# Shaping a nanobody against an LprI-domain protein

The target is an Enterobacteriaceae protein containing a lysozyme inhibitor LprI N-terminal domain. The site lies across helices, where phenylalanines and other nonpolar side chains sit among charged ones.

Target sequence: MKKWLFCLVGVIFSCSVLAQTEEQAQKELKRYQDMKPLAEQMLRESGKLYYAMPEAASQYQQGNIEEWKNIKKGLKQLDEQASKLGDDPLDPVYGSCIKMKNQLQDYWSNVIRDDRQFLERSRNQFKEYRMDCFDSFVFGKEQIESRKGLVILDLTK

Starting nanobody: QVQLQESGGGLVQPGGSLRLSCAASGSTDMILPMGWYRQAPGKQREQVATITHSGTAFYADSVKGRFTISRDNAKNTVYLQMNSLKPEDTAVYYCNARYFYGDVFSANSWGQGTQVTVSS

This is the structural model for those sequences.
Amino acid sequence: MKKWLFCLVGVIFSCSVLAQTEEQAQKELKRYQDMKPLAEQMLRESGKLYYAMPEAASQYQQGNIEEWKNIKKGLKQLDEQASKLGDDPLDPVYGSCIKMKNQLQDYWSNVIRDDRQFLERSRNQFKEYRMDCFDSFVFGKEQIESRKGLVILDLTK
Amino acid sequence: QVQLQESGGGLVQPGGSLRLSCAASGSTDMILPMGWYRQAPGKQREQVATITHSGTAFYADSVKGRFTISRDNAKNTVYLQMNSLKPEDTAVYYCNARYFYGDVFSANSWGQGTQVTVSS
């Protein structure tokens, strides 16, 4: 409705920009909905892996590699899920989910190396990005719709 | 498990203000989005305002410019400042929080609700 009235008053370039902005927002909404189950899987698996990692490393040092193998397999699966999301930590919708995966891998490396200098940092960054990923999973529609409105208003001002 | 304690509801005249509070307590490793919902008699529960972990706020169109949601992560508390109250804002207001509990993906807690009544 508003786009039609604006296009009838404005120049062709203004109408074309508004149409492209709307098309971009609809593409983002479709991607958000299509990828939402995958983001949920990543949130669930990352939590399971994170809480299992300290014991898995302890068991490995005692000669039991079974849990270490399970962590390695889980991280590979998480990497494959990130690939399906596009594996782009700058993605405006799911980028935090990619950062979450990257920090979990860093945390695992620091756990198995007993690298105390980087252990706490990677743990805290994983927790922060996991919360950001969850926010995008829950509120991604609202985030996309807000950007659509702001972009349209900015172009007309 | 996370428990939510709501406060601040009451009776107010049109144009008045109220400030709702919701404190989260219990065991949790990570604090997630919190929000306010409301349900008027005979109507479905509707979202009023939500706020992300990082502080980004979203509002229902009917309350934009009049209500402000905020949070204090150190206290695990969310607030709703309600200004310019109208009779149609009369409802039971419910706090909601999502959280991780151990390795559990996500849990969802609701407060018991606090009544807000706007009438002459």

Numbering is sequential along each chain rather than by antibody convention. All structures and outcomes are computed, and none is confirmed by experiment. Each variant mutates the incumbent, the best binder so far, and only a winner's mutations carry forward.

## P33N+D103F

Binder Pro33 in CDR1 rests against target Phe134 and Phe139, while Asp103 in CDR3 grazes target Tyr51. Does this variant outperform the starting design?

No, it is predicted to underperform. No reliable pose emerges, so contacts cannot explain why.

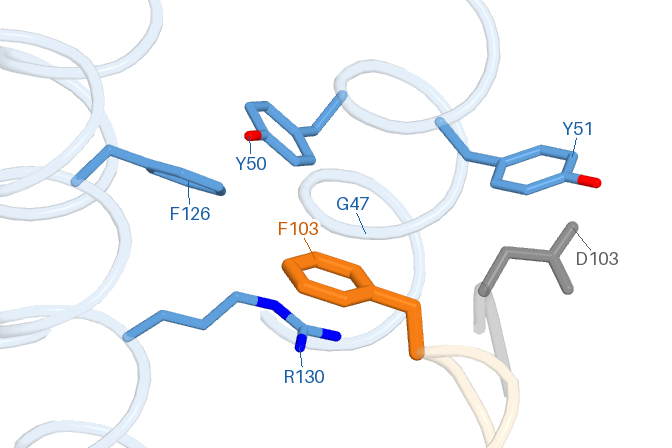
D103F near target Gly47, Tyr51 and Arg130, with the old side chain gray, the new one orange and target residues blue. Throughout, dashed lines are the polar contacts of just the one model drawn; a bond that most other predictions lack is treated as absent in the text.

## V104D+F105L

In CDR3, Val104 has no steady partner, while Phe105 meets target Glu40, Leu43, Arg44, Phe134 and Phe137. Say we mutate both: gain, loss or no real change in binding?

A predicted gain, making this the incumbent. Leu105 keeps those partners except Phe137, and Asp104 brushes target Arg44, though binder Ser106 leaves target Phe134. Leucine may fit more easily, or aspartate may attract the arginine.

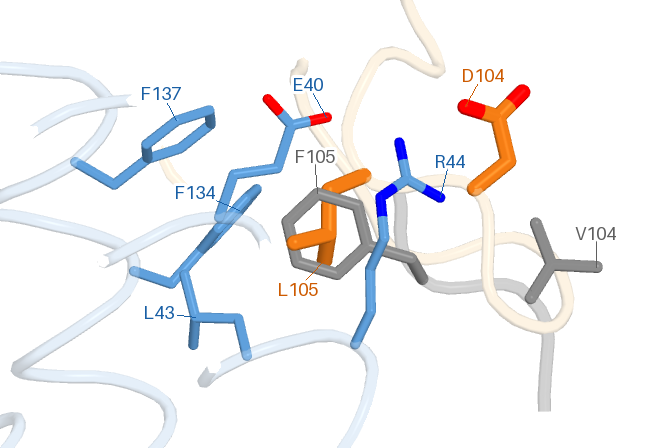
V104D+F105L near target Leu43, Arg44 and Phe134, with the old binder laid onto the new pose.

## P33L+F58Y+L105F

Binder Pro33 touches target Phe134 and Phe139; Phe58 in CDR2 meets target Phe139, Glu142, Gln143 and Ser146; binder Leu105 sits by target Leu43. Would you regret ordering this variant?

Not really: predicted binding is about the same, and the incumbent stays. Phe105 regains target Phe137, but the pose shifts and binder His53 loses a backbone hydrogen bond to target Asp135. Gains and losses may cancel.

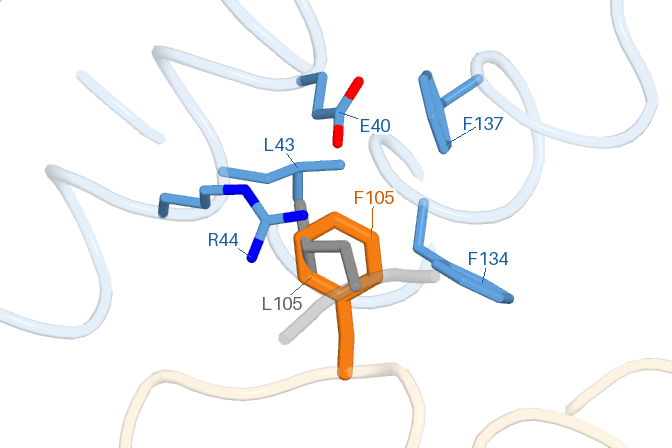
L105F among target Glu40, Leu43, Arg44, Phe134 and Phe137.

## S54W+L105Y

Ser54 in CDR2 skims target Asp135, and binder Leu105 nestles among target Glu40, Leu43, Arg44 and Phe134. How does enlarging both affect affinity?

Predicted affinity falls sharply, with no dependable pose. Since phenylalanine fits at 105, tyrosine's hydroxyl may be unwelcome, or tryptophan may crowd CDR2.

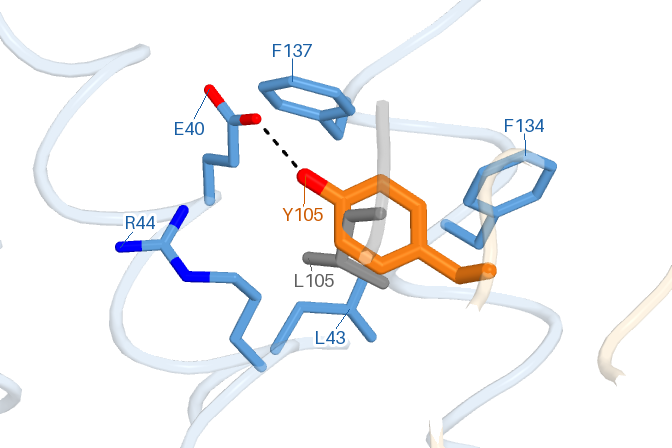
L105Y beside target Leu43, Arg44 and Phe134.

## R98L+Y99F+F100R+D104G

In CDR3, Arg98 contacts target Phe134 and Val138, and Phe100 contacts target Arg130, Met131 and Phe134. Binder Tyr99 and Asp104 graze target Phe134 and Arg44, respectively. Does this variant beat the incumbent?

No, it is predicted to do far worse and cannot be placed reliably. One possible cause is trading a ring at 100 for a positive charge beside target Arg130.

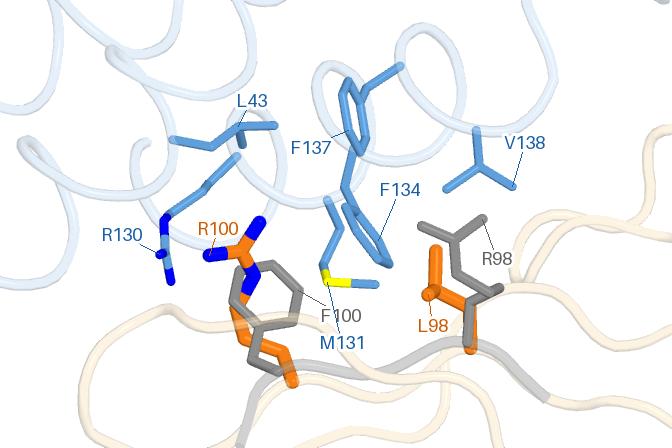
R98L+F100R laid onto the earlier pose, near target Arg130, Met131 and Phe134.

## T50M+F58L+R98N

Thr50 and Phe58 in CDR2 both touch target Phe139, while binder Arg98 lies against target Phe134 and Val138. Say we replace all three: gain, loss or neither?

A predicted loss. Met50 and Leu58 still reach target Phe139 in a shifted pose, but Asn98 has no steady partner and binder Leu105 loses target Glu40. Asparagine may be too short to replace arginine.

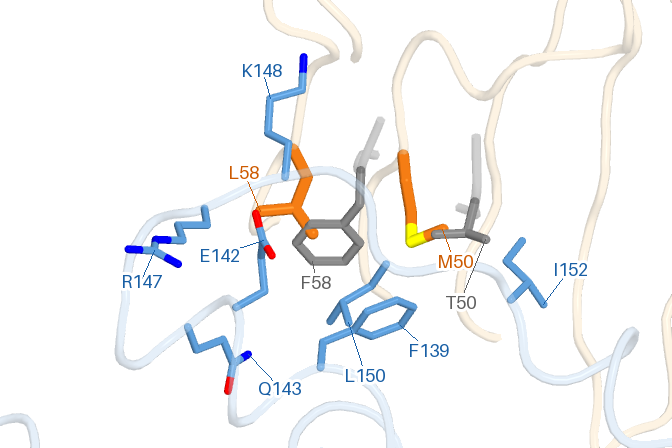
T50M+F58L near target Phe139, Glu142 and Gln143.

## P33Y+S54R+F58Y

Binder Pro33 and Phe58 share target Phe139, and binder Ser54 only just reaches target Asp135. Is this an order you would regret?

No, predicted binding improves greatly, giving a new incumbent. Arg54 forms salt bridges with target Glu128 and Asp132, Tyr33 hydrogen-bonds to target Asp135, and Tyr58 moves to target Leu153 and Leu155. The shifted pose also pairs binder Asp29 with target Lys127. Charge pairing plausibly helps, though no mutation is isolated.

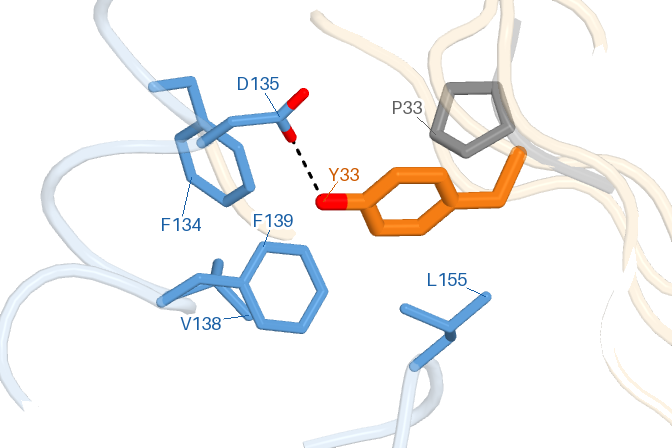
P33Y near target Phe134, Asp135 and Phe139, with the old binder laid onto the new pose.

## L32Y+R98K

Leu32 in CDR1 touches target Met131 and Phe134, sharing the latter with binder Arg98. What do these mutations do to affinity?

Modelled affinity decreases. Tyr32 keeps both partners, but Lys98 holds none steadily, and the pose shifts. Arginine's flat tip may suit the target's ring better than lysine's amine.

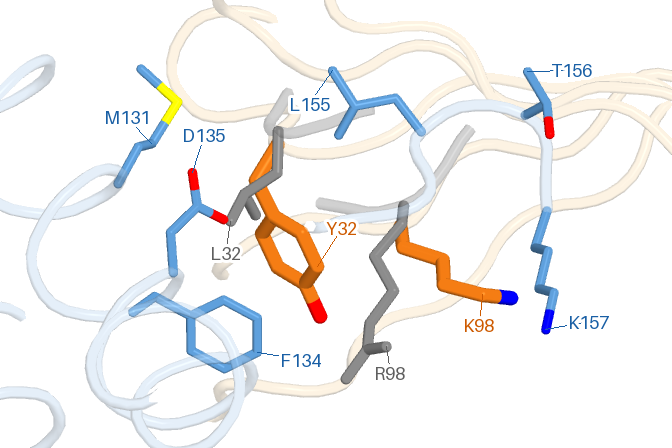
L32Y+R98K near target Met131, Phe134 and Asp135.

## L32I+T52I+S106G+A107V

Binder Leu32 meets target Met131 and Phe134, Thr52 in CDR2 brushes target Leu155, and Ser106 and Ala107 in CDR3 lack steady contacts. Does this variant outperform the incumbent?

Yes, it is predicted to, and it takes over. Ile32 keeps its partners, Ile52 lies against target Asp135 and Phe139, and Gly106 and Val107 remain unengaged. Binder Tyr33 and Thr50 gain target Phe134 and Phe139, respectively, suggesting better coverage of the nonpolar patch.

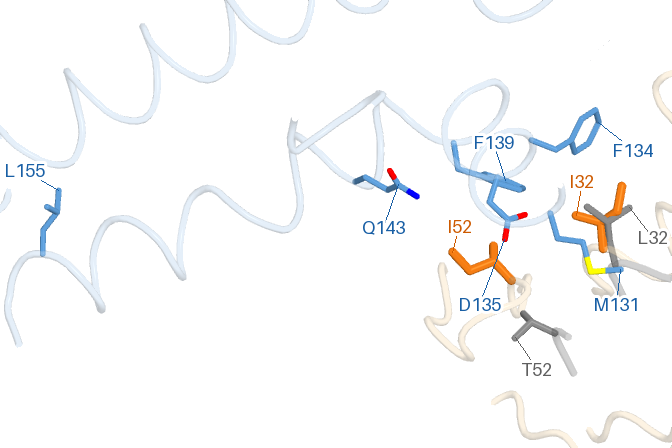
L32I+T52I near target Met131, Phe134, Asp135 and Phe139.

## Y101E

Tyr101 in CDR3 makes no lasting target contact. Say we put glutamate there: gain, loss or no real change?

A computed gain, and the mutation is kept. Glu101 has no steady partner either, so contacts leave this unexplained.

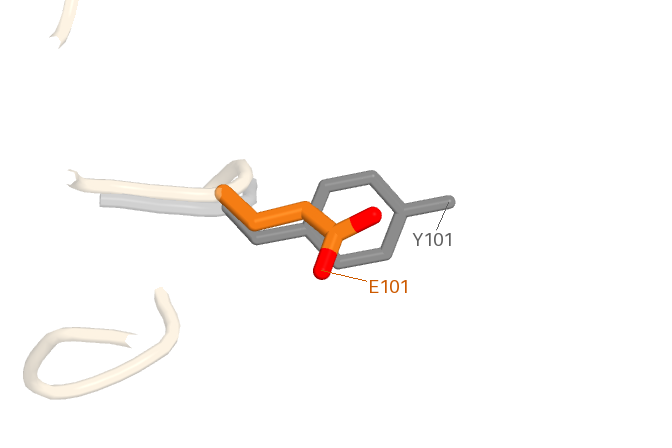
Y101E, with no target residue close enough to draw.

## M30I

Met30 in CDR1 lightly touches target Tyr51 and Met131. Would you regret ordering isoleucine here?

Probably, as predicted binding worsens. Ile30 grazes only target Met131, so methionine's flexible reach may matter.

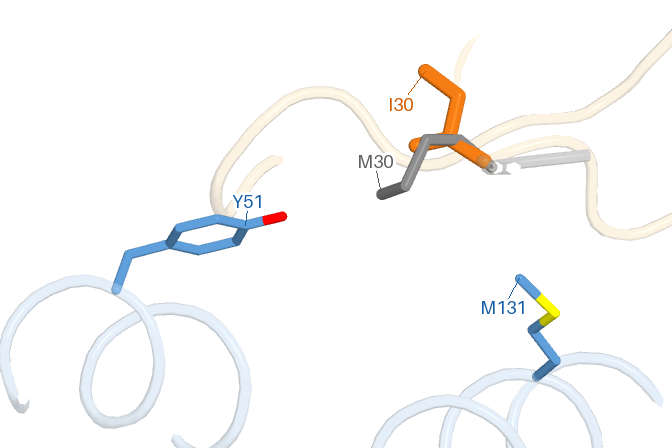
M30I near target Tyr51 and Met131.

## I52S+F100Y+G102I

Binder Ile52 contacts target Asp135 and Phe139, and binder Phe100 covers target Arg130, Met131 and Phe134. Gly102 in CDR3 makes a backbone hydrogen bond to that arginine. How does affinity respond to these mutations?

Predicted affinity drops steeply, and no trustworthy pose remains. Serine gives up nonpolar surface, and replacing glycine may strain the loop.

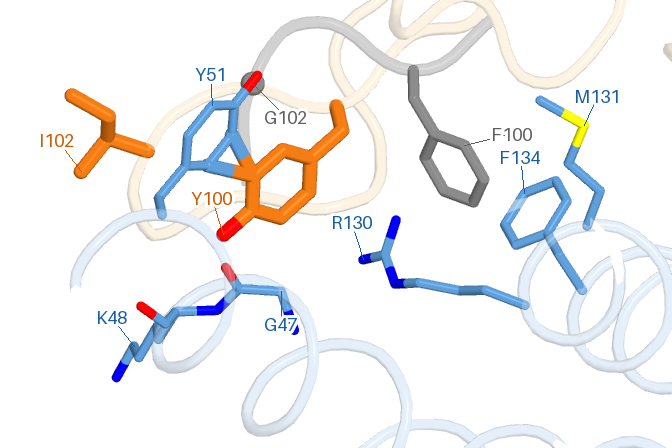
F100Y+G102I near target Tyr51, Arg130 and Phe134.

## I32W+Y33L+D103L+L105Y

Binder Ile32, Tyr33 and Leu105 all contact target Phe134, while binder Asp103 sits against target Gly47. Does this variant surpass the incumbent?

No, it is predicted to fall far short, without a settled pose. Crowding is plausible. Tyrosine at 105 again accompanies a large loss, though never alone.

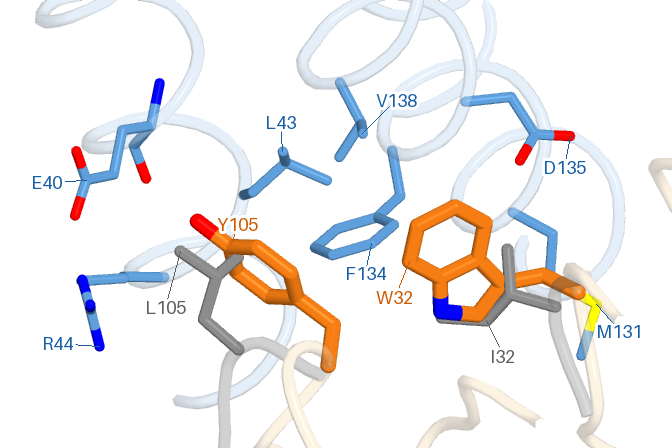
I32W+L105Y laid onto the earlier pose, near target Leu43, Met131 and Phe134.

## Y33W+H53R+D103A

Binder Tyr33 meets target Phe134 and Phe139, His53 in CDR2 hydrogen-bonds to target Glu128 and Asp135, and binder Asp103 touches target Gly47. Say we change all three: gain, loss or neither?

A large predicted loss. Arg53 forms salt bridges with target Glu128 and Asp132, but Trp33 loses target Phe134, Ala103 makes only glancing contacts, and binder Leu105 loses target Phe137. Extra charge pairs apparently cannot offset poorer packing.

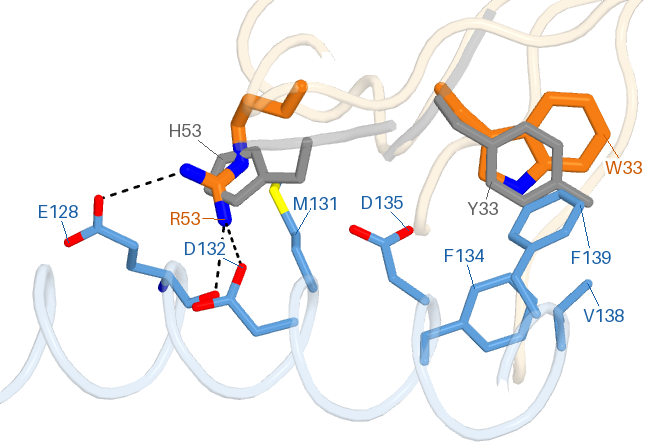
Y33W+H53R near target Glu128, Asp132, Phe134 and Phe139.

## I32H+I52V+D103H

Binder Ile32 contacts target Met131 and Phe134, binder Ile52 meets target Asp135 and Phe139, and binder Asp103 adjoins target Gly47. Would you regret this order?

Probably: predicted binding is far worse. Those contacts persist and His103 adds target Lys48, but binder His53 loses its backbone bond and binder Leu105 loses target Phe137. Histidine may be too polar at 32, or the charge at 103 may be missed.

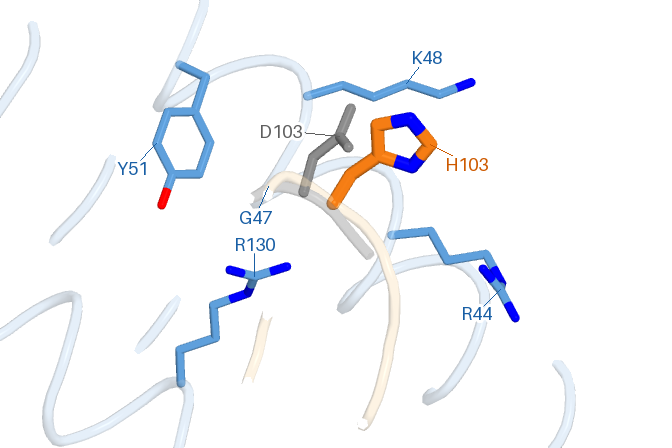
D103H near target Arg44, Gly47 and Lys48.

## The resulting design

The best design carries L32I+P33Y+T52I+S54R+F58Y+Y101E+V104D+F105L+S106G+A107V. It is predicted to bind far better than the start, with a confidently modelled interface.

Final sequence: QVQLQESGGGLVQPGGSLRLSCAASGSTDMIIYMGWYRQAPGKQREQVATIIHRGTAYYADSVKGRFTISRDNAKNTVYLQMNSLKPEDTAVYYCNARYFEGDDLGVNSWGQGTQVTVSS

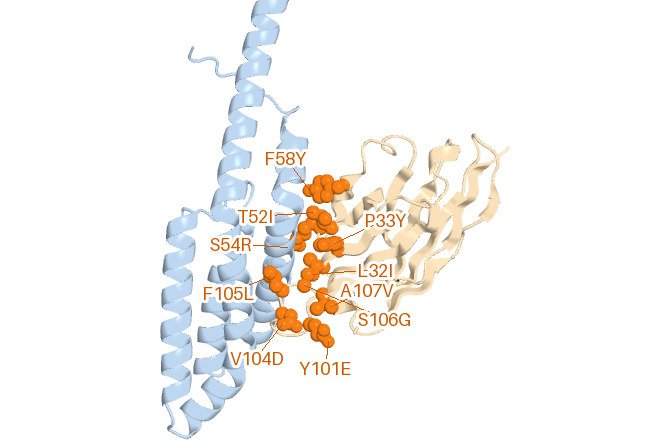
The final complex, with the target pale blue, the binder pale orange and mutated side chains as orange spheres.

The predictions favor covering target Met131, Phe134 and Phe139 with nonpolar and aromatic binder side chains: Ile32, Tyr33, Ile52, Tyr58 and Phe100, supported by Thr50 and Arg98. Leucine or phenylalanine fits binder position 105, beside target Leu43. Around this core, they favor binder His53 and Arg54 facing the acidic patch at target Glu128 and Asp132, and Gly102 bonding to target Arg130, along with binder Met30 and acidic residues at 101, 103 and 104.

They disfavor isoleucine at binder position 30 and, on evidence from combined mutations only, rings at 32, tyrosine at 105, and replacing Arg98, Phe100 or Asp103.